User: What is the target, and where does the binder sit? The starting design is a 68-residue minibinder.

Target: MRNSERKPEPEQINKILSKIVSSKALKKGIINVRIEDLWKKVMGENVGKYTQKVEYKNSTLYVYLSSSVLRSELSYGTDKIISLLNSEIGENTISKIIFT

Starting binder: NPLIAQFRRDIGSPHRDPRAAEAALKRKLGKQASLSKKDGLGVFLEKAMIRVVAHELREEIKREAANQ

Structure prediction before any mutation:
């Protein structure tokens, strides 16, 4: 591992981090830390205001919403939401969303 | 809820007609949704948020009538 420079190149750091993230245990932990921010980025500020919590477990994303109407409306677009979230992650990590 | 407060101001004094509120909300959020995510998600989210806010306005009006 040659990383003696204080200003390493972004691509080189990303390659090292990608190898570390590929470990199953670390990848799961990193996804859970990032998943709520990812949800808010993809779904936007307005949906974010109604989002109480986001959790990831067993290929399922659990989204806690404070509005039953929003919960119903988003259920119609689950496949699209999954596709966009996985695109932002860079792999098919999420297979199902449960709104609760 | 900031969205509701904003739209009550935009609809103005006292028209508590949910249909008028929904129409004004649709116009305002529609402009913002068209500037959001690509791949049709913005249109889908616009519709969802209009229905959320319309429902909350309707419930708020019911509460105000019950408190007279």
């Amino acid at each position: 591992m040659r990383n003696s420079e204080r200003k390493p190149e972004p691509e080189q750091i990303n390659k090292i981090l990608s190898k570390i993230v590929s470990s199953k245990a670390l990848k799961k932990g990193i996804i859970n830390v990032r998943i709520e921010d990812l949800w808010k980025k993809v779904m936007g500020e307005n949906v974010g205001k109604y989002t109480q919590k986001v959790e990831y477990k067993n290929s399922t994303l659990y989204v806690y919403l404070s509005s039953s109407v929003l919960r119903s409306e988003l259920s119609y677009g689950t496949d699209k939401i999954i596709s966009l979230l996985n695109s932002e992650i860079g792999e098919n990590t999420i297979s199902k969303i449960i709104f609760t | 809820n900031p969205l509701i407060a904003q739209f009550r101001r935009d609809i103005g004094s006292p028209h508590r007609d949910p249909r008028a509120a929904e129409a004004a909300l649709k116009r305002k959020l529609g402009k913002q949704a068209s500037l959001s995510k690509k791949d049709g998600l913005g249109v889908f989210l616009e519709k969802a948020m209009i229905r959320v806010v319309a429902h909350e306005l309707r419930e708020e009006i019911k509460r105000e009538a019950a408190n007279q």

Model: The target is an RNA-binding protein from the FCB group of bacteria, possibly just one domain. Its site is mostly helical, spanning V42 to Y50 and S67 to E88, and the binder meets it chiefly through its second helix. Every structure and binding effect here is computed, not measured. Each candidate makes substitutions in the incumbent, the best binder so far, and is compared with it.

User: What does F7L+P14F+D39L+A54T do? Only D39 has a steady contact, a backbone hydrogen bond with target K80.

Model: It is predicted to boost binding and becomes the incumbent. L39 packs against target V42 and L84, and binder L35 gains target K41. Leucine plausibly suits that nonpolar patch better than aspartate, though its effect is not isolated.

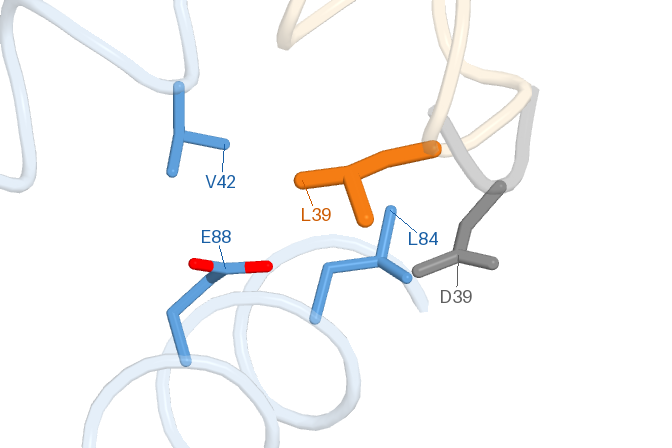
D39L near target V42, L84 and E88, with the old side chain gray, the new one orange and target residues blue. Here and below, any dashes link polar atoms that lie close in one sampled model; some don't hold up in repeat predictions, and the text doesn't count them.

User: And L29Y+Q32I+A33Q+H55F? L29 and Q32 graze target N46, Q32 also brushes M43, A33 has no steady partner, and H55 rests on target V69.

Model: This candidate is predicted to diminish binding. Its placement is uncertain, so contacts cannot explain the loss.

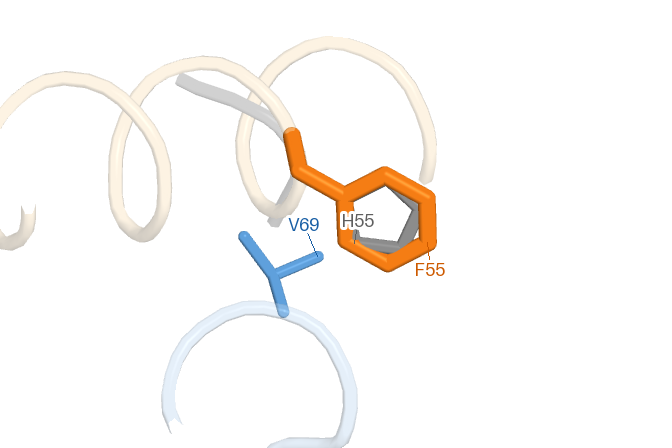
H55F beside target V69.

User: How about N1G+L41V+M49I+V52M? On the target, N1 grazes Y50, L41 meets K80 and L84, M49 covers N46, V47 and Y50, and V52 touches Y50, V69 and L70.

Model: Predicted binding diminishes. M52 adds target S67, and binder P2 and L3 pick up target Y50, but I49 loses that ring. Branched isoleucine may fit less well than flexible methionine, despite the extra contacts elsewhere.

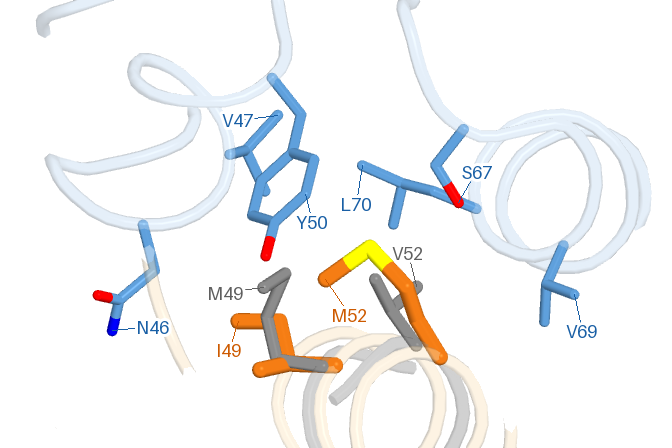
V52M and M49I among target N46, V47, Y50, S67, V69 and L70.

User: What about L3F+A48M? L3 lies against target N46, and A48 against target E73.

Model: The pair is predicted to diminish binding sharply, and no reliable pose emerges. Both side chains grow, so crowding is a possible cause.

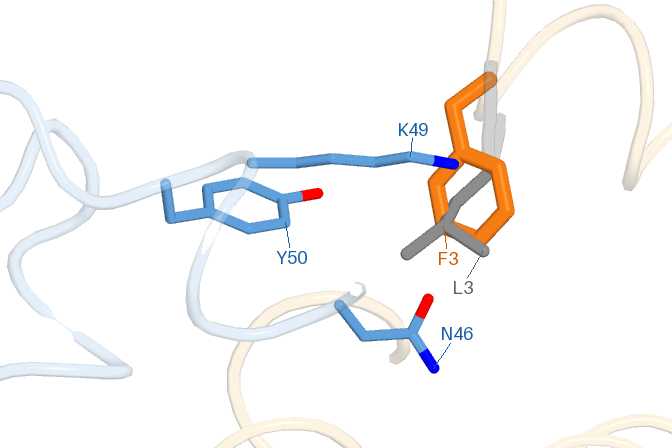
L3F overlaid near target N46, K49 and Y50.

User: Consider Q32A+L35F+R51E. Q32 brushes target M43 and N46, L35 contacts target K41 and V42, and R51 forms a salt bridge with target E73.

Model: Expect greatly diminished binding. The pose is unresolved, but replacing the bridge with two facing negative charges is a likely contributor.

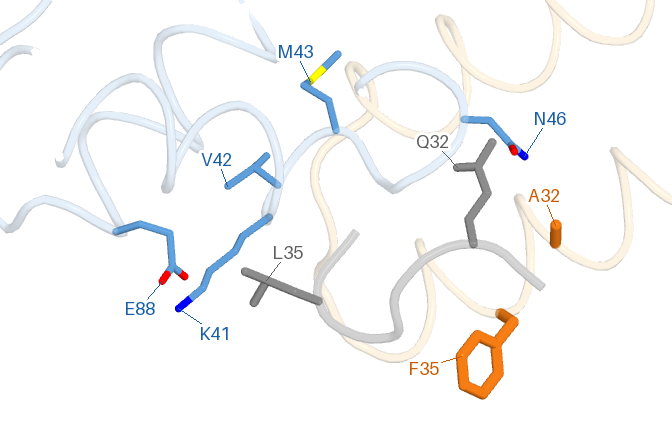
L35F and Q32A overlaid near target K41, V42, M43, N46 and E88.

User: What happens with L29Y+V52M? L29 skims target N46, while V52 nestles among target Y50, V69 and L70.

Model: Binding is predicted to diminish, with no dependable placement. Each substitution has already appeared in a losing candidate, so either larger side chain could be responsible.

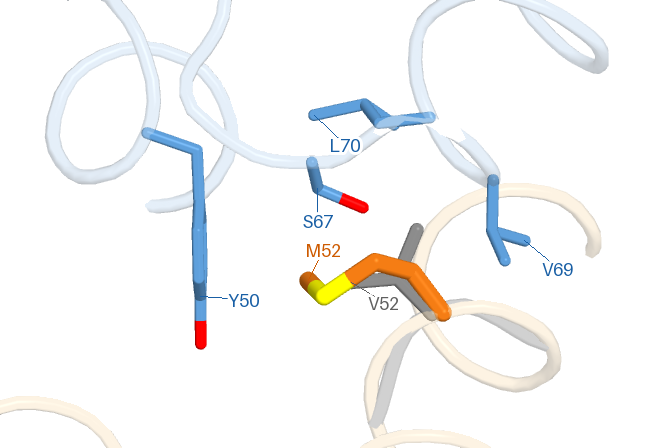
V52M among target Y50, S67, V69 and L70.

User: And L35Q+L45S? L35 leans on target K41 and V42, and L45 on target M43.

Model: These are predicted to diminish binding severely. The binder finds no settled position, perhaps because small, polar serine cannot replace leucine's hydrophobic packing on that methionine.

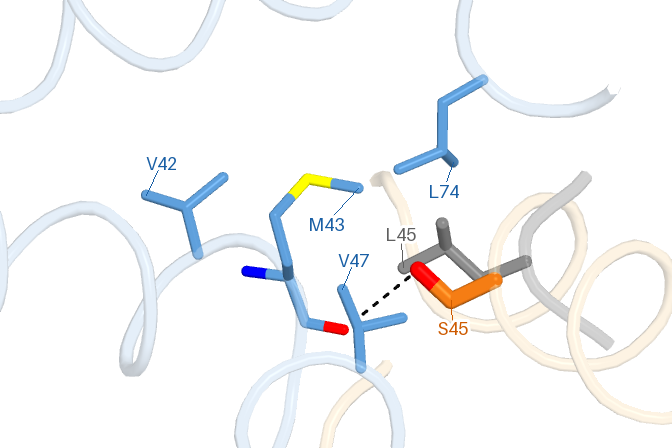
L45S near target V42, M43, V47 and L74.

User: How does L41V+F44Y+M49L+R51H fare? On the target, L41 touches K80 and L84, F44 covers L74, Y76 and G77, M49 meets N46, V47 and Y50, and R51 pairs with E73.

Model: The prediction is much diminished binding and an uncertain pose. Histidine is shorter than arginine and mostly uncharged, so it probably forfeits the salt bridge, but the packing changes may matter too.

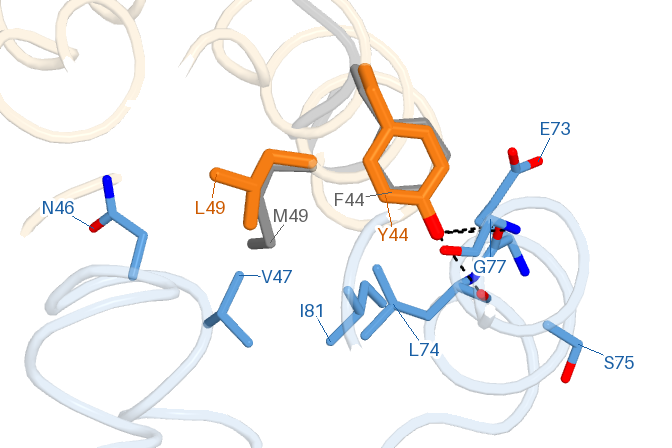
F44Y and M49L near target N46, V47, E73, L74, S75, G77 and I81.

User: What of Q32N+S36A? Q32 lightly touches target M43 and N46, and S36 target V42.

Model: Together they are predicted to diminish binding. N32 grazes only target N46, while A36 packs on target V42 and makes a backbone-to-backbone hydrogen bond with it. These contacts do not account for the decline.

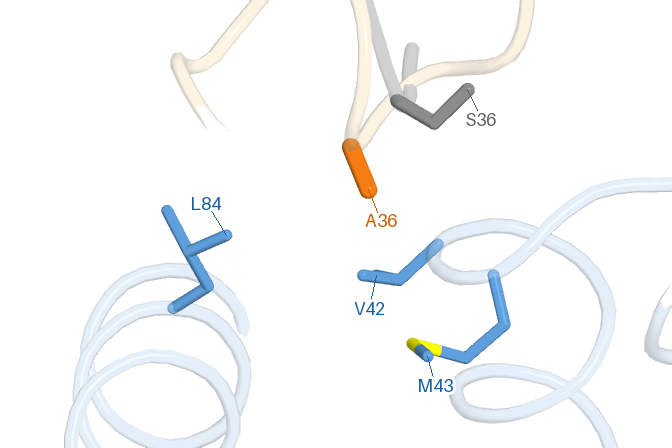
S36A near target V42, M43 and L84.

User: And Q32N+L35A+S36A+L39D? Besides those light contacts, L35 sits on target K41 and V42, and L39 on target V42 and L84.

Model: Predicted binding diminishes steeply, and the pose is unreliable. Returning aspartate to a nonpolar patch near target E88 may deepen the loss seen with Q32N+S36A.

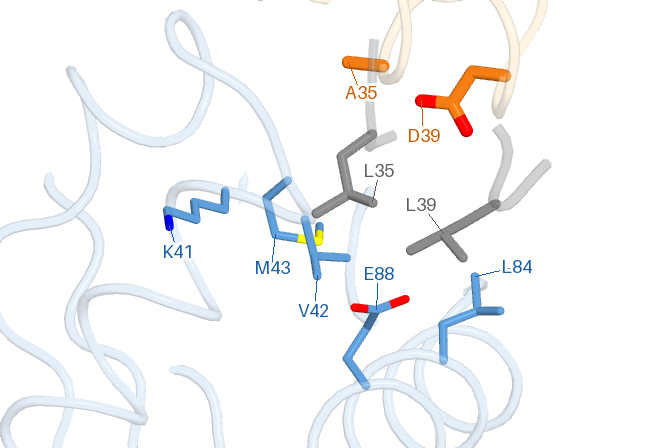
L39D and L35A overlaid near target K41, V42, M43, L84 and E88.

User: What does A33R+L35E+L39H do? A33 has no steady partner, and the leucines hold those same contacts around target V42.

Model: It is predicted to leave binding about unchanged, so the incumbent stays. R33 and E35 make no lasting contact, and H39 only brushes target K41, V42 and L84. Neither leucine appears essential.

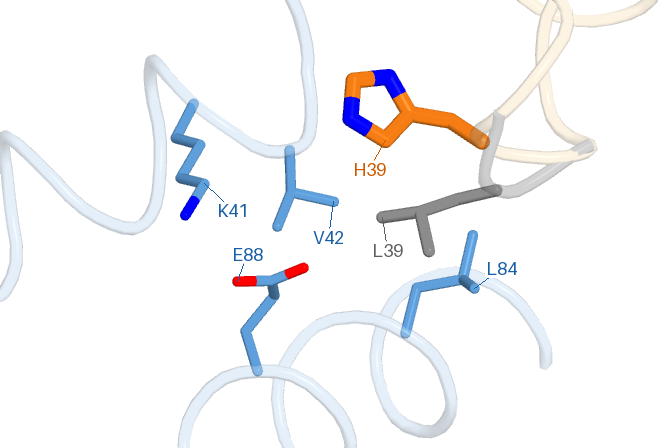
L39H near target K41, V42, L84 and E88.

User: How about K28L+L35A+V52A? K28 lacks a steady contact, L35 meets target K41 and V42, and V52 meets target Y50, V69 and L70.

Model: Predicted binding holds roughly level, and the incumbent remains. A35 just grazes target K41, and A52 keeps target V69 and L70 but loses Y50. Binder M49 gains target L70 and binder V53 gains Y50, so neighbors may compensate for the smaller side chain.

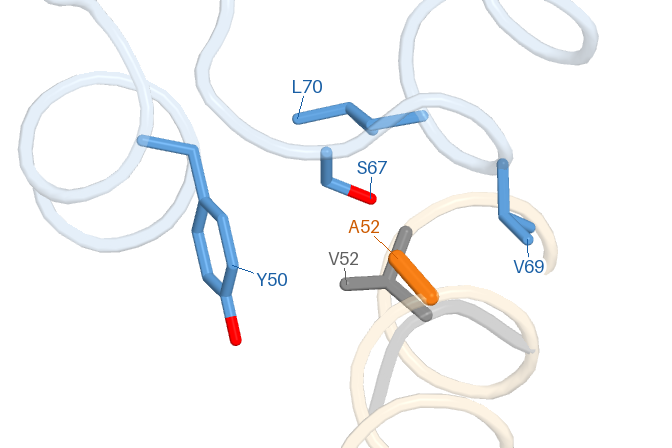
V52A among target Y50, S67, V69 and L70.

User: What about P18K+S34A+G40R? None of these positions steadily touches the target.

Model: The set is predicted to boost binding and is carried forward. The new residues make no steady contacts either, but the pose shifts. Binder K37 hydrogen-bonds to target S83 and binder K38 packs on target L84, while binder L35 leaves target K41 and binder L39 leaves L84. Replacing serine and glycine with better helix formers may steady the second helix.

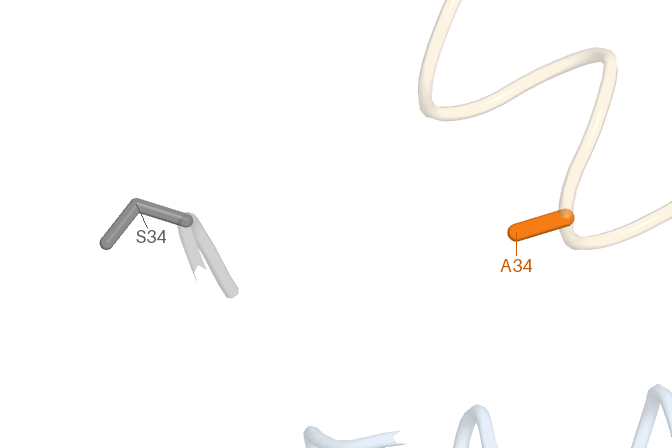
S34A in overlaid binders, with no target residue close enough to draw.

User: And E22Q+A33P? Neither has a regular partner on the target.

Model: A large boost in binding is predicted, making this the incumbent. Both positions stay out of steady contact, but binder F14 now packs on target N46. Proline at the start of the second helix may stiffen that junction, though the two substitutions cannot be separated.

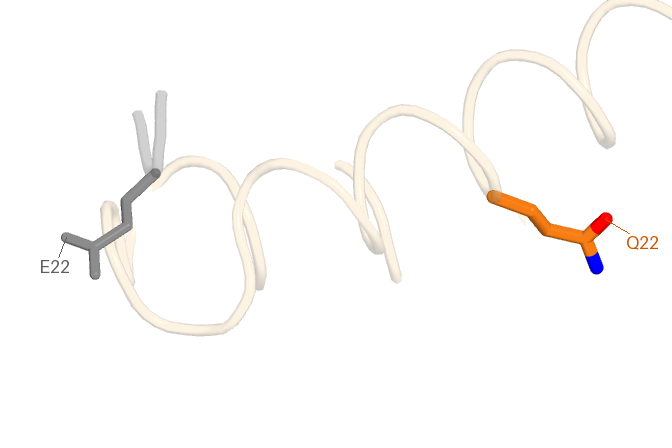
E22Q in overlaid binders, with no target residue close enough to draw.

User: Consider F14S+F44L+A48M+E56Q. On the target, F14 touches N46, F44 covers L74, Y76 and G77, A48 meets E73, and E56 packs on and hydrogen-bonds to Y50.

Model: This is predicted to diminish binding heavily, leaving no trustworthy pose. Two aromatic contacts are altered, and A48M features in another large loss, hinting that this position has little room.

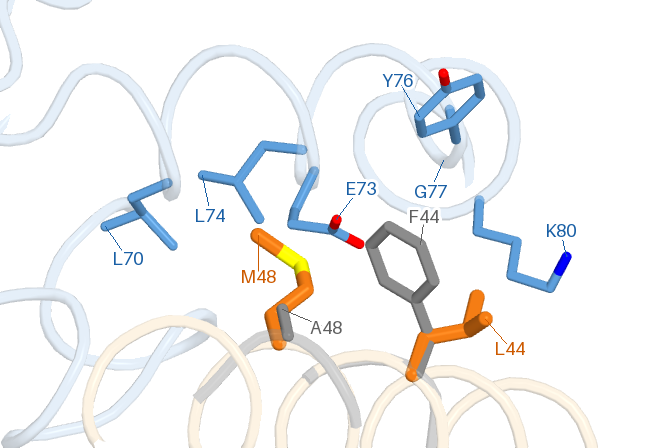
F44L and A48M overlaid near target L70, E73, L74, Y76, G77 and K80.

User: What happens with F44Y+L45Q+M49I? F44 lies over target L74, Y76 and G77, L45 against target M43, and M49 against target N46 and Y50.

Model: Binding is predicted to diminish greatly. Y44 hydrogen-bonds to the backbone of target E73, L74 and G77, and trades packing on Y76 for I81. Q45 keeps target M43 and bonds to its backbone and that of V42. I49 adds target V47, while binder A48 loses target E73. The new hydrogen bonds may not repay the cost of burying polar groups.

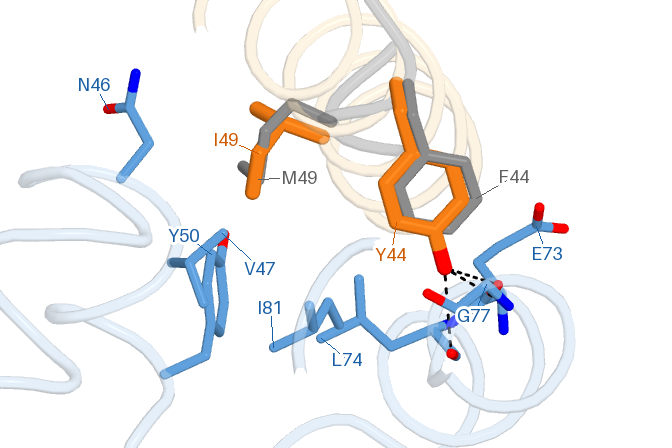
F44Y and M49I near target N46, V47, Y50, E73, L74, G77 and I81.

User: And F14M+H55Y+E56F? F14 rests on target N46, H55 on target V69, and E56 packs on and hydrogen-bonds to target Y50.

Model: Strongly diminished binding is predicted. Y55 and F56 keep their packing partners, but the hydrogen bond disappears and M14 only skims target N46. Either lost interaction could contribute.

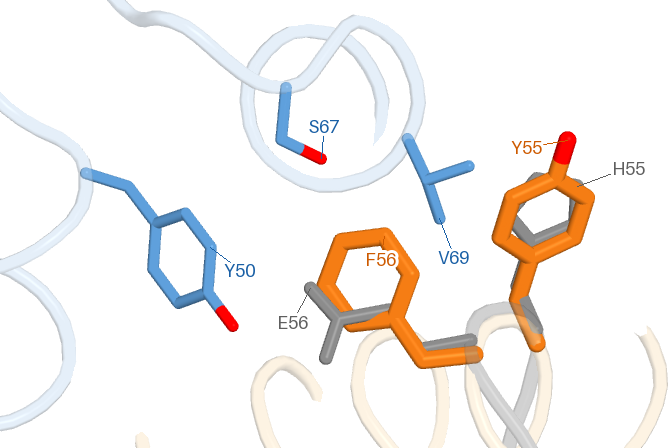
E56F and H55Y near target Y50, S67 and V69.

User: How does A20R+K28Q+Q32N fare? None of them holds a steady target contact in the incumbent.

Model: It is predicted to boost binding and takes over. The new side chains also lack steady contacts, so the interface offers no explanation. Q32N appears in earlier losses too, suggesting that context matters.

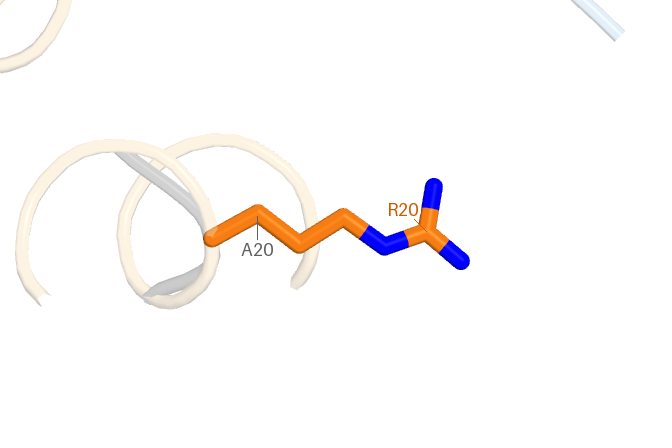
A20R, with no target residue close enough to draw.

User: Which design is best overall?

Model: That candidate, which has a confidently modelled interface and is predicted to bind far better than the start. It carries F7L+P14F+P18K+A20R+E22Q+K28Q+Q32N+A33P+S34A+D39L+G40R+A54T.

Final binder: NPLIAQLRRDIGSFHRDKRRAQAALKRQLGKNPALSKKLRLGVFLEKAMIRVVTHELREEIKREAANQ

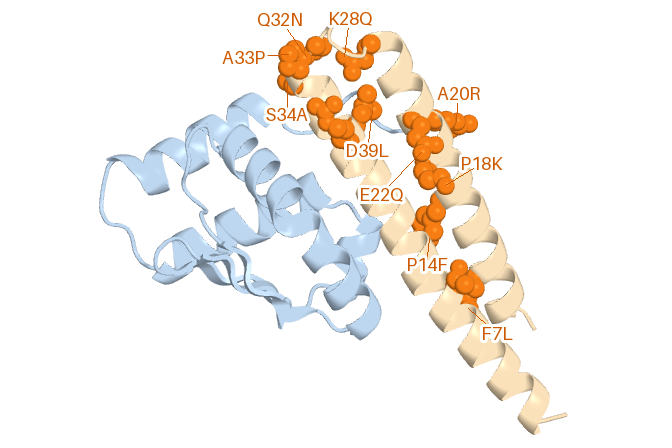
The final complex, with the target pale blue, the binder pale orange and side chains that differ from the start as orange spheres.

User: What does this target want from a binder?

Model: The predictions favor keeping the second helix's nonpolar face: binder L41 on target L84, F44 on target L74, Y76 and G77, L45 on target M43, and M49 on target N46 and Y50. They favor small side chains at binder 48, against target E73, and at binder 52, against target V69 and L70.

Around that core, they favor binder R51 pairing with target E73, E56 hydrogen-bonding to target Y50, H55 on target V69 and F14 on target N46. Binder K37 bonds to target S83, and K38 forms a salt bridge with target E88.

They disfavor polar replacements at binder 44 and 45, methionine at 48 or 52, and losing the positive charge at 51, although these lessons all come from combined substitutions. The predicted gains come mostly from changes outside the contact face, with the core left intact.